The target is the regulatory protein RecX from Actinomycetes.

Target sequence: MRKAEEPPADRPGEDADPESVARKILLDQLSIKARSRKELEDRLAKKDVPEEVATRLLDRFEEVGLVDDEAFARAWVESRQRSRGLARSAIAVELRRKGIADETAKEVLAEVDPGDEEAAARQLVRRKLRSMKGLDEQVAARRLVGMLARKGYSAGLAYAVVRQELALQEDEY

Starting binder: DRLARFLIRQFDRLERRLRRSSGSGRSPAAERMKRALDILAELVRESGSESAEELVRIMRRVFSRRVQ

Predicted structure:
């Protein structure tokens, strides 16, 4: 019988103080990937770290640059555009959920070139069109516009991009 | 090991900020960097990572030579 008893996740040991436990949690989490301050606050709260301890420790982490919401937001925007093709409005919702201040989110999202956003929409449409061979054009257009809407593109841009890409499909061949 | 790689990236960012503002021998940026390194050493001391602790010691030595 090989059942090792697993220690409870919320019990770090008899002699550990809350700050030492929280510090280890934060360093471990940040060594994996960048995190927003809110994500780390939520993680510490889930581990029952007192709010006063969490606030004090996160302030120290911010002071040394280990927690940096602007850097997090910039990396998040680049990642979500590249991997998911999300428009700025959809990314803004994600950043708010991550606890990024509205001013920081606005500054970071303003760095996105509108042309890059439009190009991302075109790429999504072209890729999706490969899986829509033989589909009626009006059906394909509705599905493509719906897809872009779910990714945060405005109706005007979505419609314009879909019309343009379907017109290119009407070329010879 | 992951912690040490993370610290290297963060140190590069901090050093670039210091370099842009350290035109005078006595600068607020240098004092902020010294304070940041002291705090970082405290934060890492009980991490359980000997490589992270050694890296922070190296960072502090490099910084001390640069401002002295």

All structures and outcomes here are computed predictions, and none has been tested by experiment.

What happens when Q10→L is made in the binder's first helix? The mutation is predicted to be neutral, so the starting design remains the incumbent, the best so far. Glutamine and leucine both rest against target L66, and the more hydrophobic side chain brings no evident advantage. Elsewhere, binder R2 stops packing against target S31.

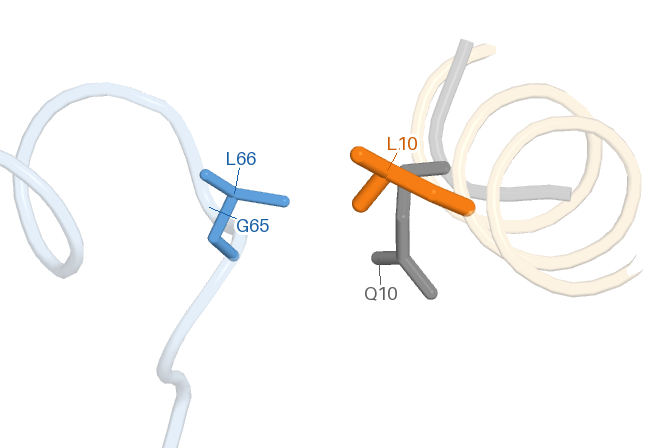
Q10→L beside target G65 and L66, with the old side chain in gray, the new one in orange and target residues in blue. These views use one predicted model apiece and draw its polar contacts as dashes; the text counts only contacts that most of the models share.

How does the binder fare with L7→A in the first helix and L40→G and E46→L in the second? The modelled interface deteriorates, and the variant cannot be placed reliably. Binder L40 lay against target L66, which L7 grazed, while E46 hydrogen-bonded to target S20 and formed a salt bridge with R23. Lost packing, lost polar bonds or glycine's tendency to loosen a helix could each be responsible.

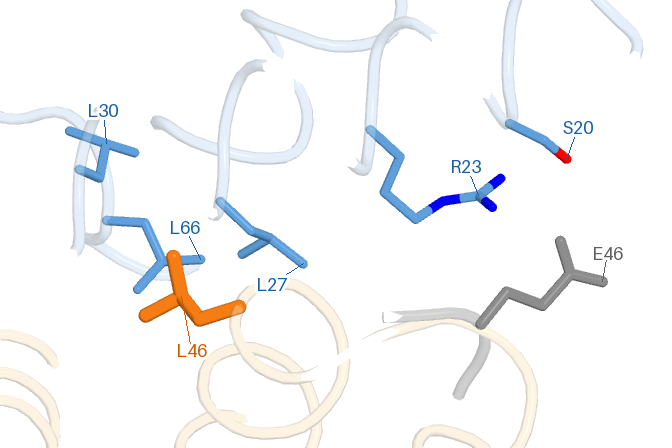
E46→L, overlaid on the incumbent's pose, with target S20, R23 and L27.

What about L43→K alone, in the second helix? Computed binding goes down. The leucine sat against target R23 and F61, whereas the lysine variant has no dependable pose. A positive charge probably fits poorly between an arginine and a hydrophobic ring.

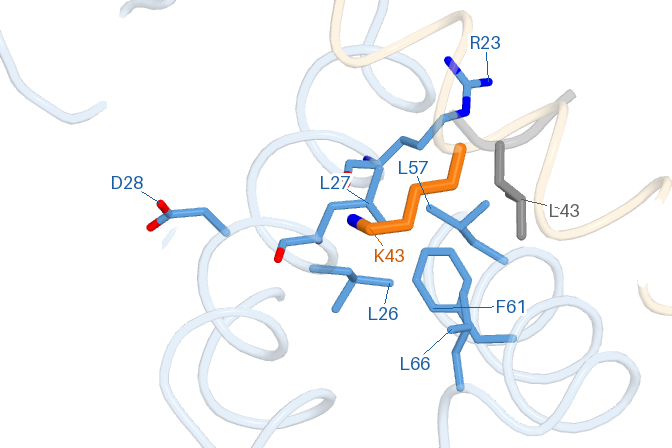
L43→K, superimposed on the incumbent's pose, with target R23, L27 and F61.

What comes of combining Q10→L, I39→K and L43→I? The modelled interaction gets weaker, and the binder's position becomes uncertain. Binder I39 had packed against target R60, E63 and V64, and L43 against R23 and F61. Since Q10→L was neutral alone, suspicion falls on the new charge at 39 or the altered branching at 43.

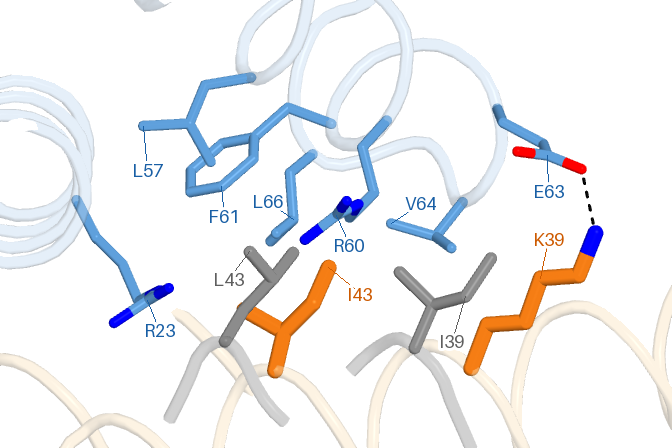
L43→I and I39→K with target R23, R60, F61, E63 and V64.

How does the second helix take A36→K with L43→E? The pair is predicted to be deleterious, leaving no trustworthy arrangement of the chains. Binder A36 touched target V64, and L43 met R23 and F61. Glutamate could in principle pair with that arginine, but both mutations put charge at nonpolar contacts, a likely cost.

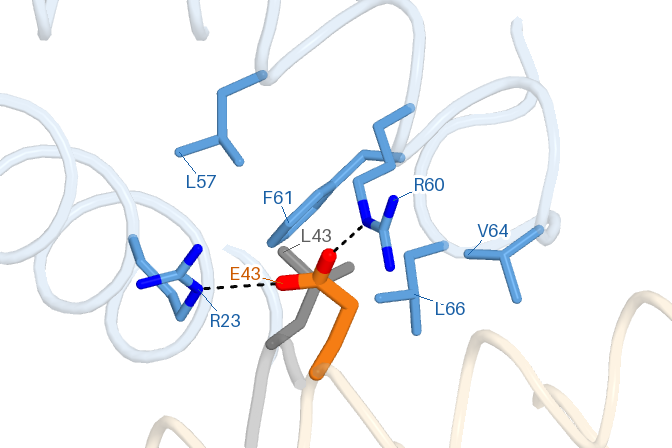
L43→E with target R23, R60 and F61.

And L40→E by itself? Computed binding goes down, with no clear placement for the variant. The original leucine leaned on target L66. Glutamate is costly to strip of water and gains no charge partner in a leucine; this trial and the one with glycine both fit a need for hydrophobic bulk at binder position 40.

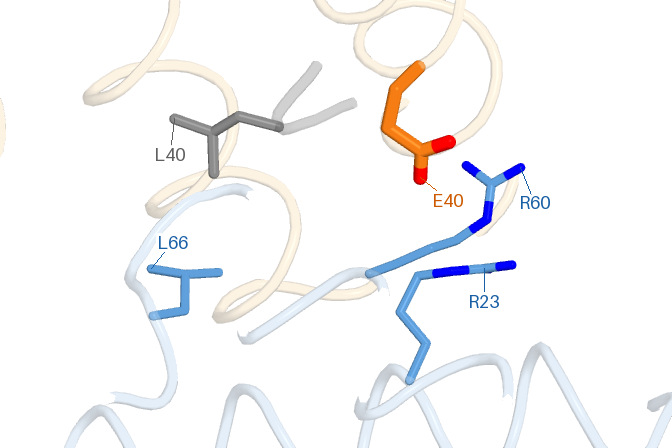
L40→E, laid over the incumbent's pose, with target R23, R60 and L66.

What do L3→F, F6→Y and L14→A do together in the first helix? The modelled interface deteriorates. Binder L3 contacted target L27, F6 lay across L30, S31 and L66, and L14 brushed V64. Two side chains grow and one shrinks, which may disturb the fit, but without a reliable pose or separate trials no single mutation can be blamed.

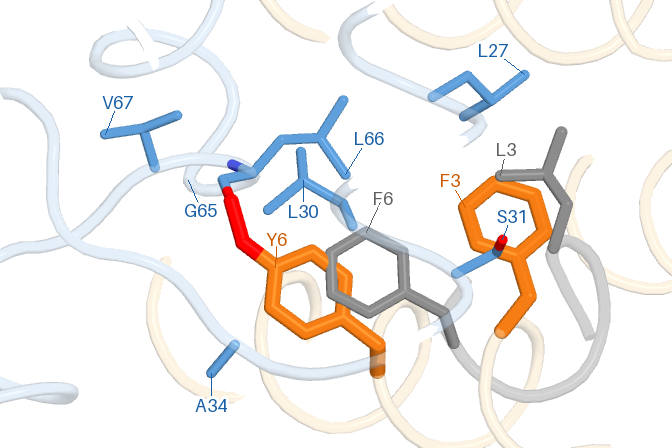
F6→Y and L3→F with target L27, L30, S31 and L66.

What does I39→K do on its own? It is predicted to be deleterious, and no convincing complex forms. Isoleucine's packing against target R60, E63 and V64 seems hard to replace with a flexible, positive side chain, which R60 may also repel. This mutation could alone account for the earlier setback that included it.

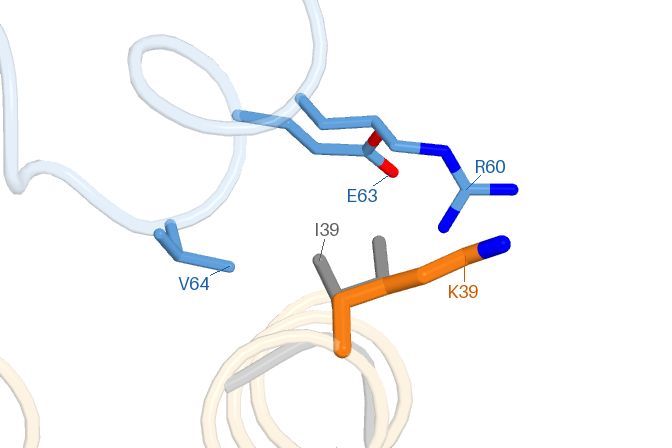
I39→K, placed on the incumbent's pose, with target R60, E63 and V64.

How does R2→H, at the start of the first helix, turn out? The modelled interaction gets weaker, and the pose is in doubt. Arginine made a salt bridge with target D28 and rested on S31. Histidine is shorter and mostly uncharged, so it probably cannot maintain that bridge.

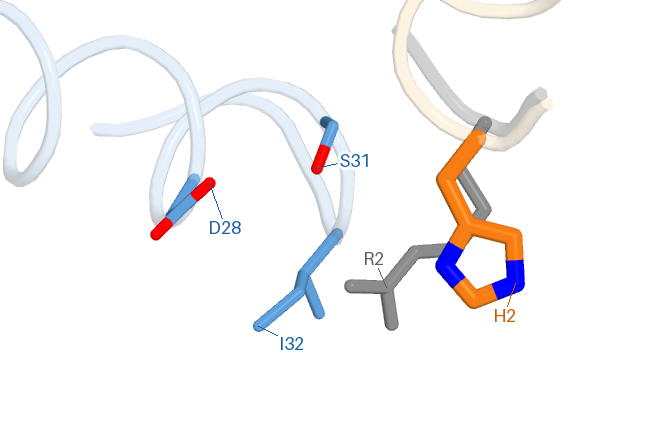
R2→H with target D28, S31 and I32.

What follows from Q10→R? Computed binding is about unchanged, and the starting design is still the incumbent. Arginine gives up glutamine's contact with target L66 without finding a lasting partner, and binder L3 no longer packs against target L27. Position 10 appears tolerant.

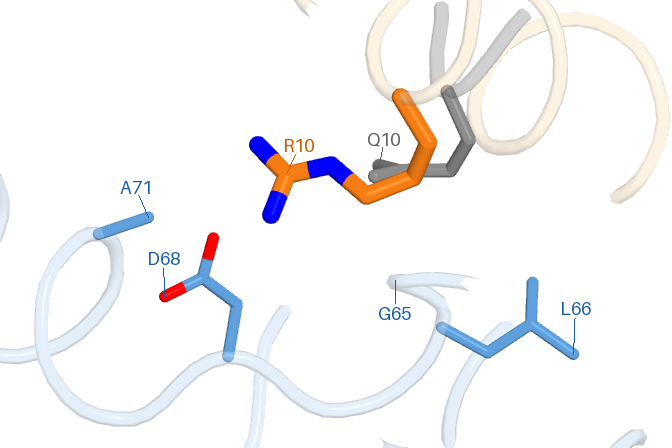
Q10→R with target G65, L66 and D68.

What is the effect of S47→Q in the second helix? The modelled interface improves greatly, and this variant becomes the incumbent. Serine scarcely reached target L27, but the longer glutamine packs against it. The pose shifts too: binder F6 trades target L66 for L27, binder I39 trades target E63 for F61, and binder R17 gains a hydrogen bond to the backbone of target G65. Better coverage of the hydrophobic L27 and F61 plausibly explains the gain.

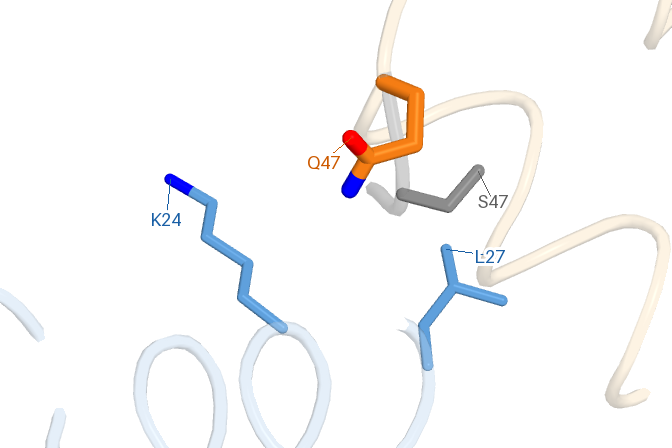
S47→Q with target K24 and L27.

With Q47 in place, what do L3→I and E15→D in the first helix bring? Computed binding goes up, and both are carried forward. Binder I3 only skims target L27 and S31, where leucine packed against L27, and position 15 has no stable target contact before or after. Binder E42 gains packing and a salt bridge with target R23, while the hydrogen bond to G65 disappears. The new bridge may help, but the mutated residues' own contacts do not explain the result.

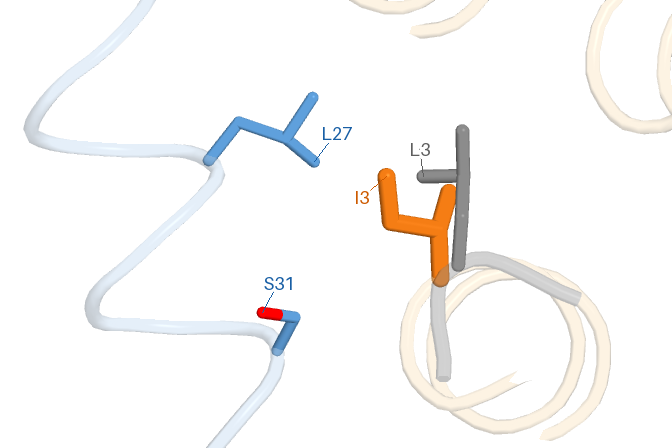
L3→I with target L27 and S31.

How about Q10→L with R17→E, along the same helix? The modelled interaction gets weaker, so neither is kept. Leucine preserves the contact with target L66, but binder R17's salt bridge to target D68 gives way to two neighbouring negative charges. That repulsion is the likelier cause, given the earlier neutrality of Q10→L. Binder R9 also loses a hydrogen bond to the backbone of target L30.

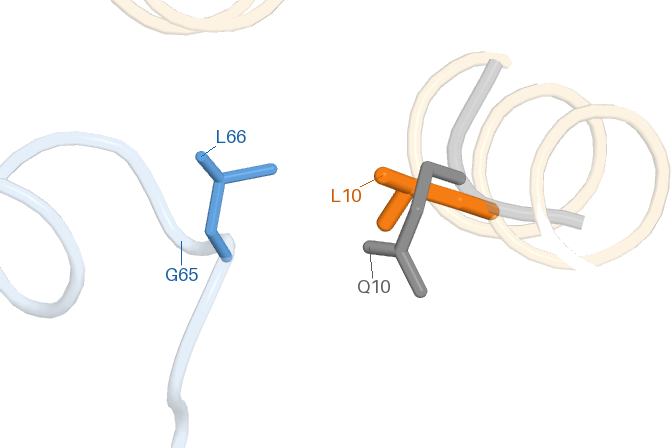
Q10→L with target G65 and L66.

Where do F6→Y, R9→E and E46→N lead? The set is predicted to be beneficial, and all three enter the incumbent. Binder Y6 keeps phenylalanine's contacts with target L27, L30 and S31, while E9 loses arginine's hydrogen bond to L30. Binder N46 gives up the salt bridge to target R23 but still lies against it, and now packs against S20 and hydrogen-bonds to its side chain and backbone. The short amide may suit that spot, though its contribution is not isolated.

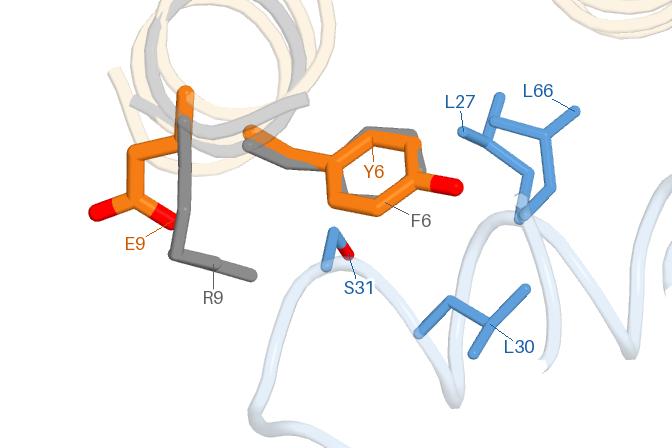
F6→Y and R9→E with target L27, L30 and S31.

What results from A36→Y in the second helix? Computed binding goes down sharply, and the incumbent stands. Tyrosine touches target V64 as alanine did, but other contacts rearrange: binder Y6 moves from target L27 to L66, and binder I39 leaves target F61 and L66 for E63. The bulky ring seems to displace the binder, at a cost that a new hydrogen bond from binder Q47 to the backbone of target K24 does not offset.

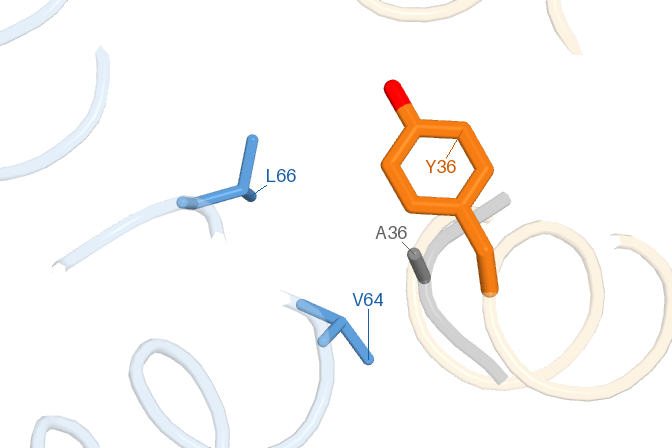
A36→Y with target V64 and L66.

How does the binder respond to R2→W with I39→Y? The modelled interface deteriorates severely, the pose changes, and both are discarded. Tryptophan finds no steady partner, whereas arginine bridged to target D28, hydrogen-bonded to S31 and packed against S31 and I32. Binder Y39 retains isoleucine's contacts with target R60, F61, V64 and L66 and adds a hydrogen bond to R23. The losses point to position 2, although the larger ring at 39 may contribute.

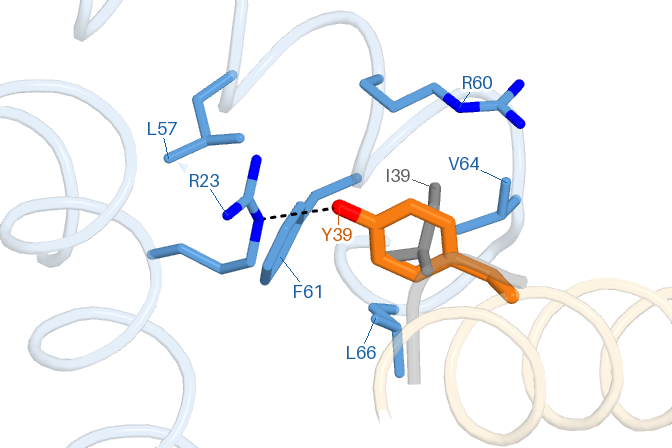
I39→Y with target R23, R60, F61, V64 and L66.

The best design overall carries L3→I, F6→Y, R9→E, E15→D, E46→N and S47→Q. Its modelled interaction is far stronger than the starting design's, and its interface is predicted with confidence.

Final binder: DRIARYLIEQFDRLDRRLRRSSGSGRSPAAERMKRALDILAELVRNQGSESAEELVRIMRRVFSRRVQ

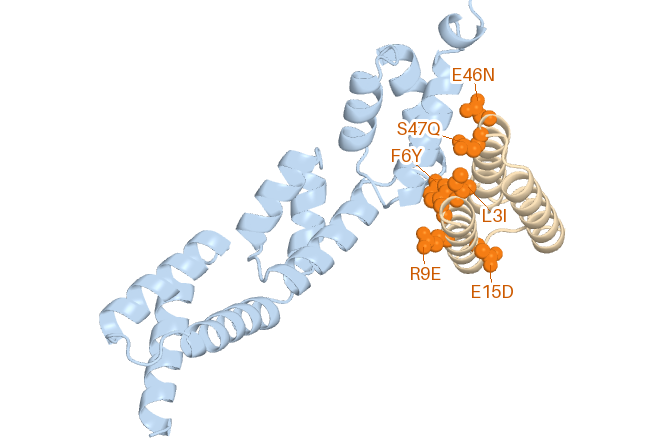
The final complex, with the target in pale blue, the binder in pale orange and side chains that differ from the start as orange spheres.

Against RecX, the predictions favor a hydrophobic centre bordered by matching polar groups. Binder I39, L40 and L43 supply aliphatic side chains that together cover target L27, F61, V64 and L66, with a small alanine at 36 beside V64. An aromatic ring at binder position 6 spans target L27, L30 and S31. Glutamine at 47, long enough to reach target L27, gives the clearest predicted gain from a single mutation.

Around the edge, the favored design pairs binder R2 and R17 with target D28 and D68, binder R35 with target E63, and binder E42 with target R23 and R60, while the amide of binder N46 hydrogen-bonds to target S20. Binder position 10 accepts varied side chains. The predictions argue against charge at 39, 40 or 43, bulk at 36, replacing the arginine at 2 and, probably, an acidic residue at 17.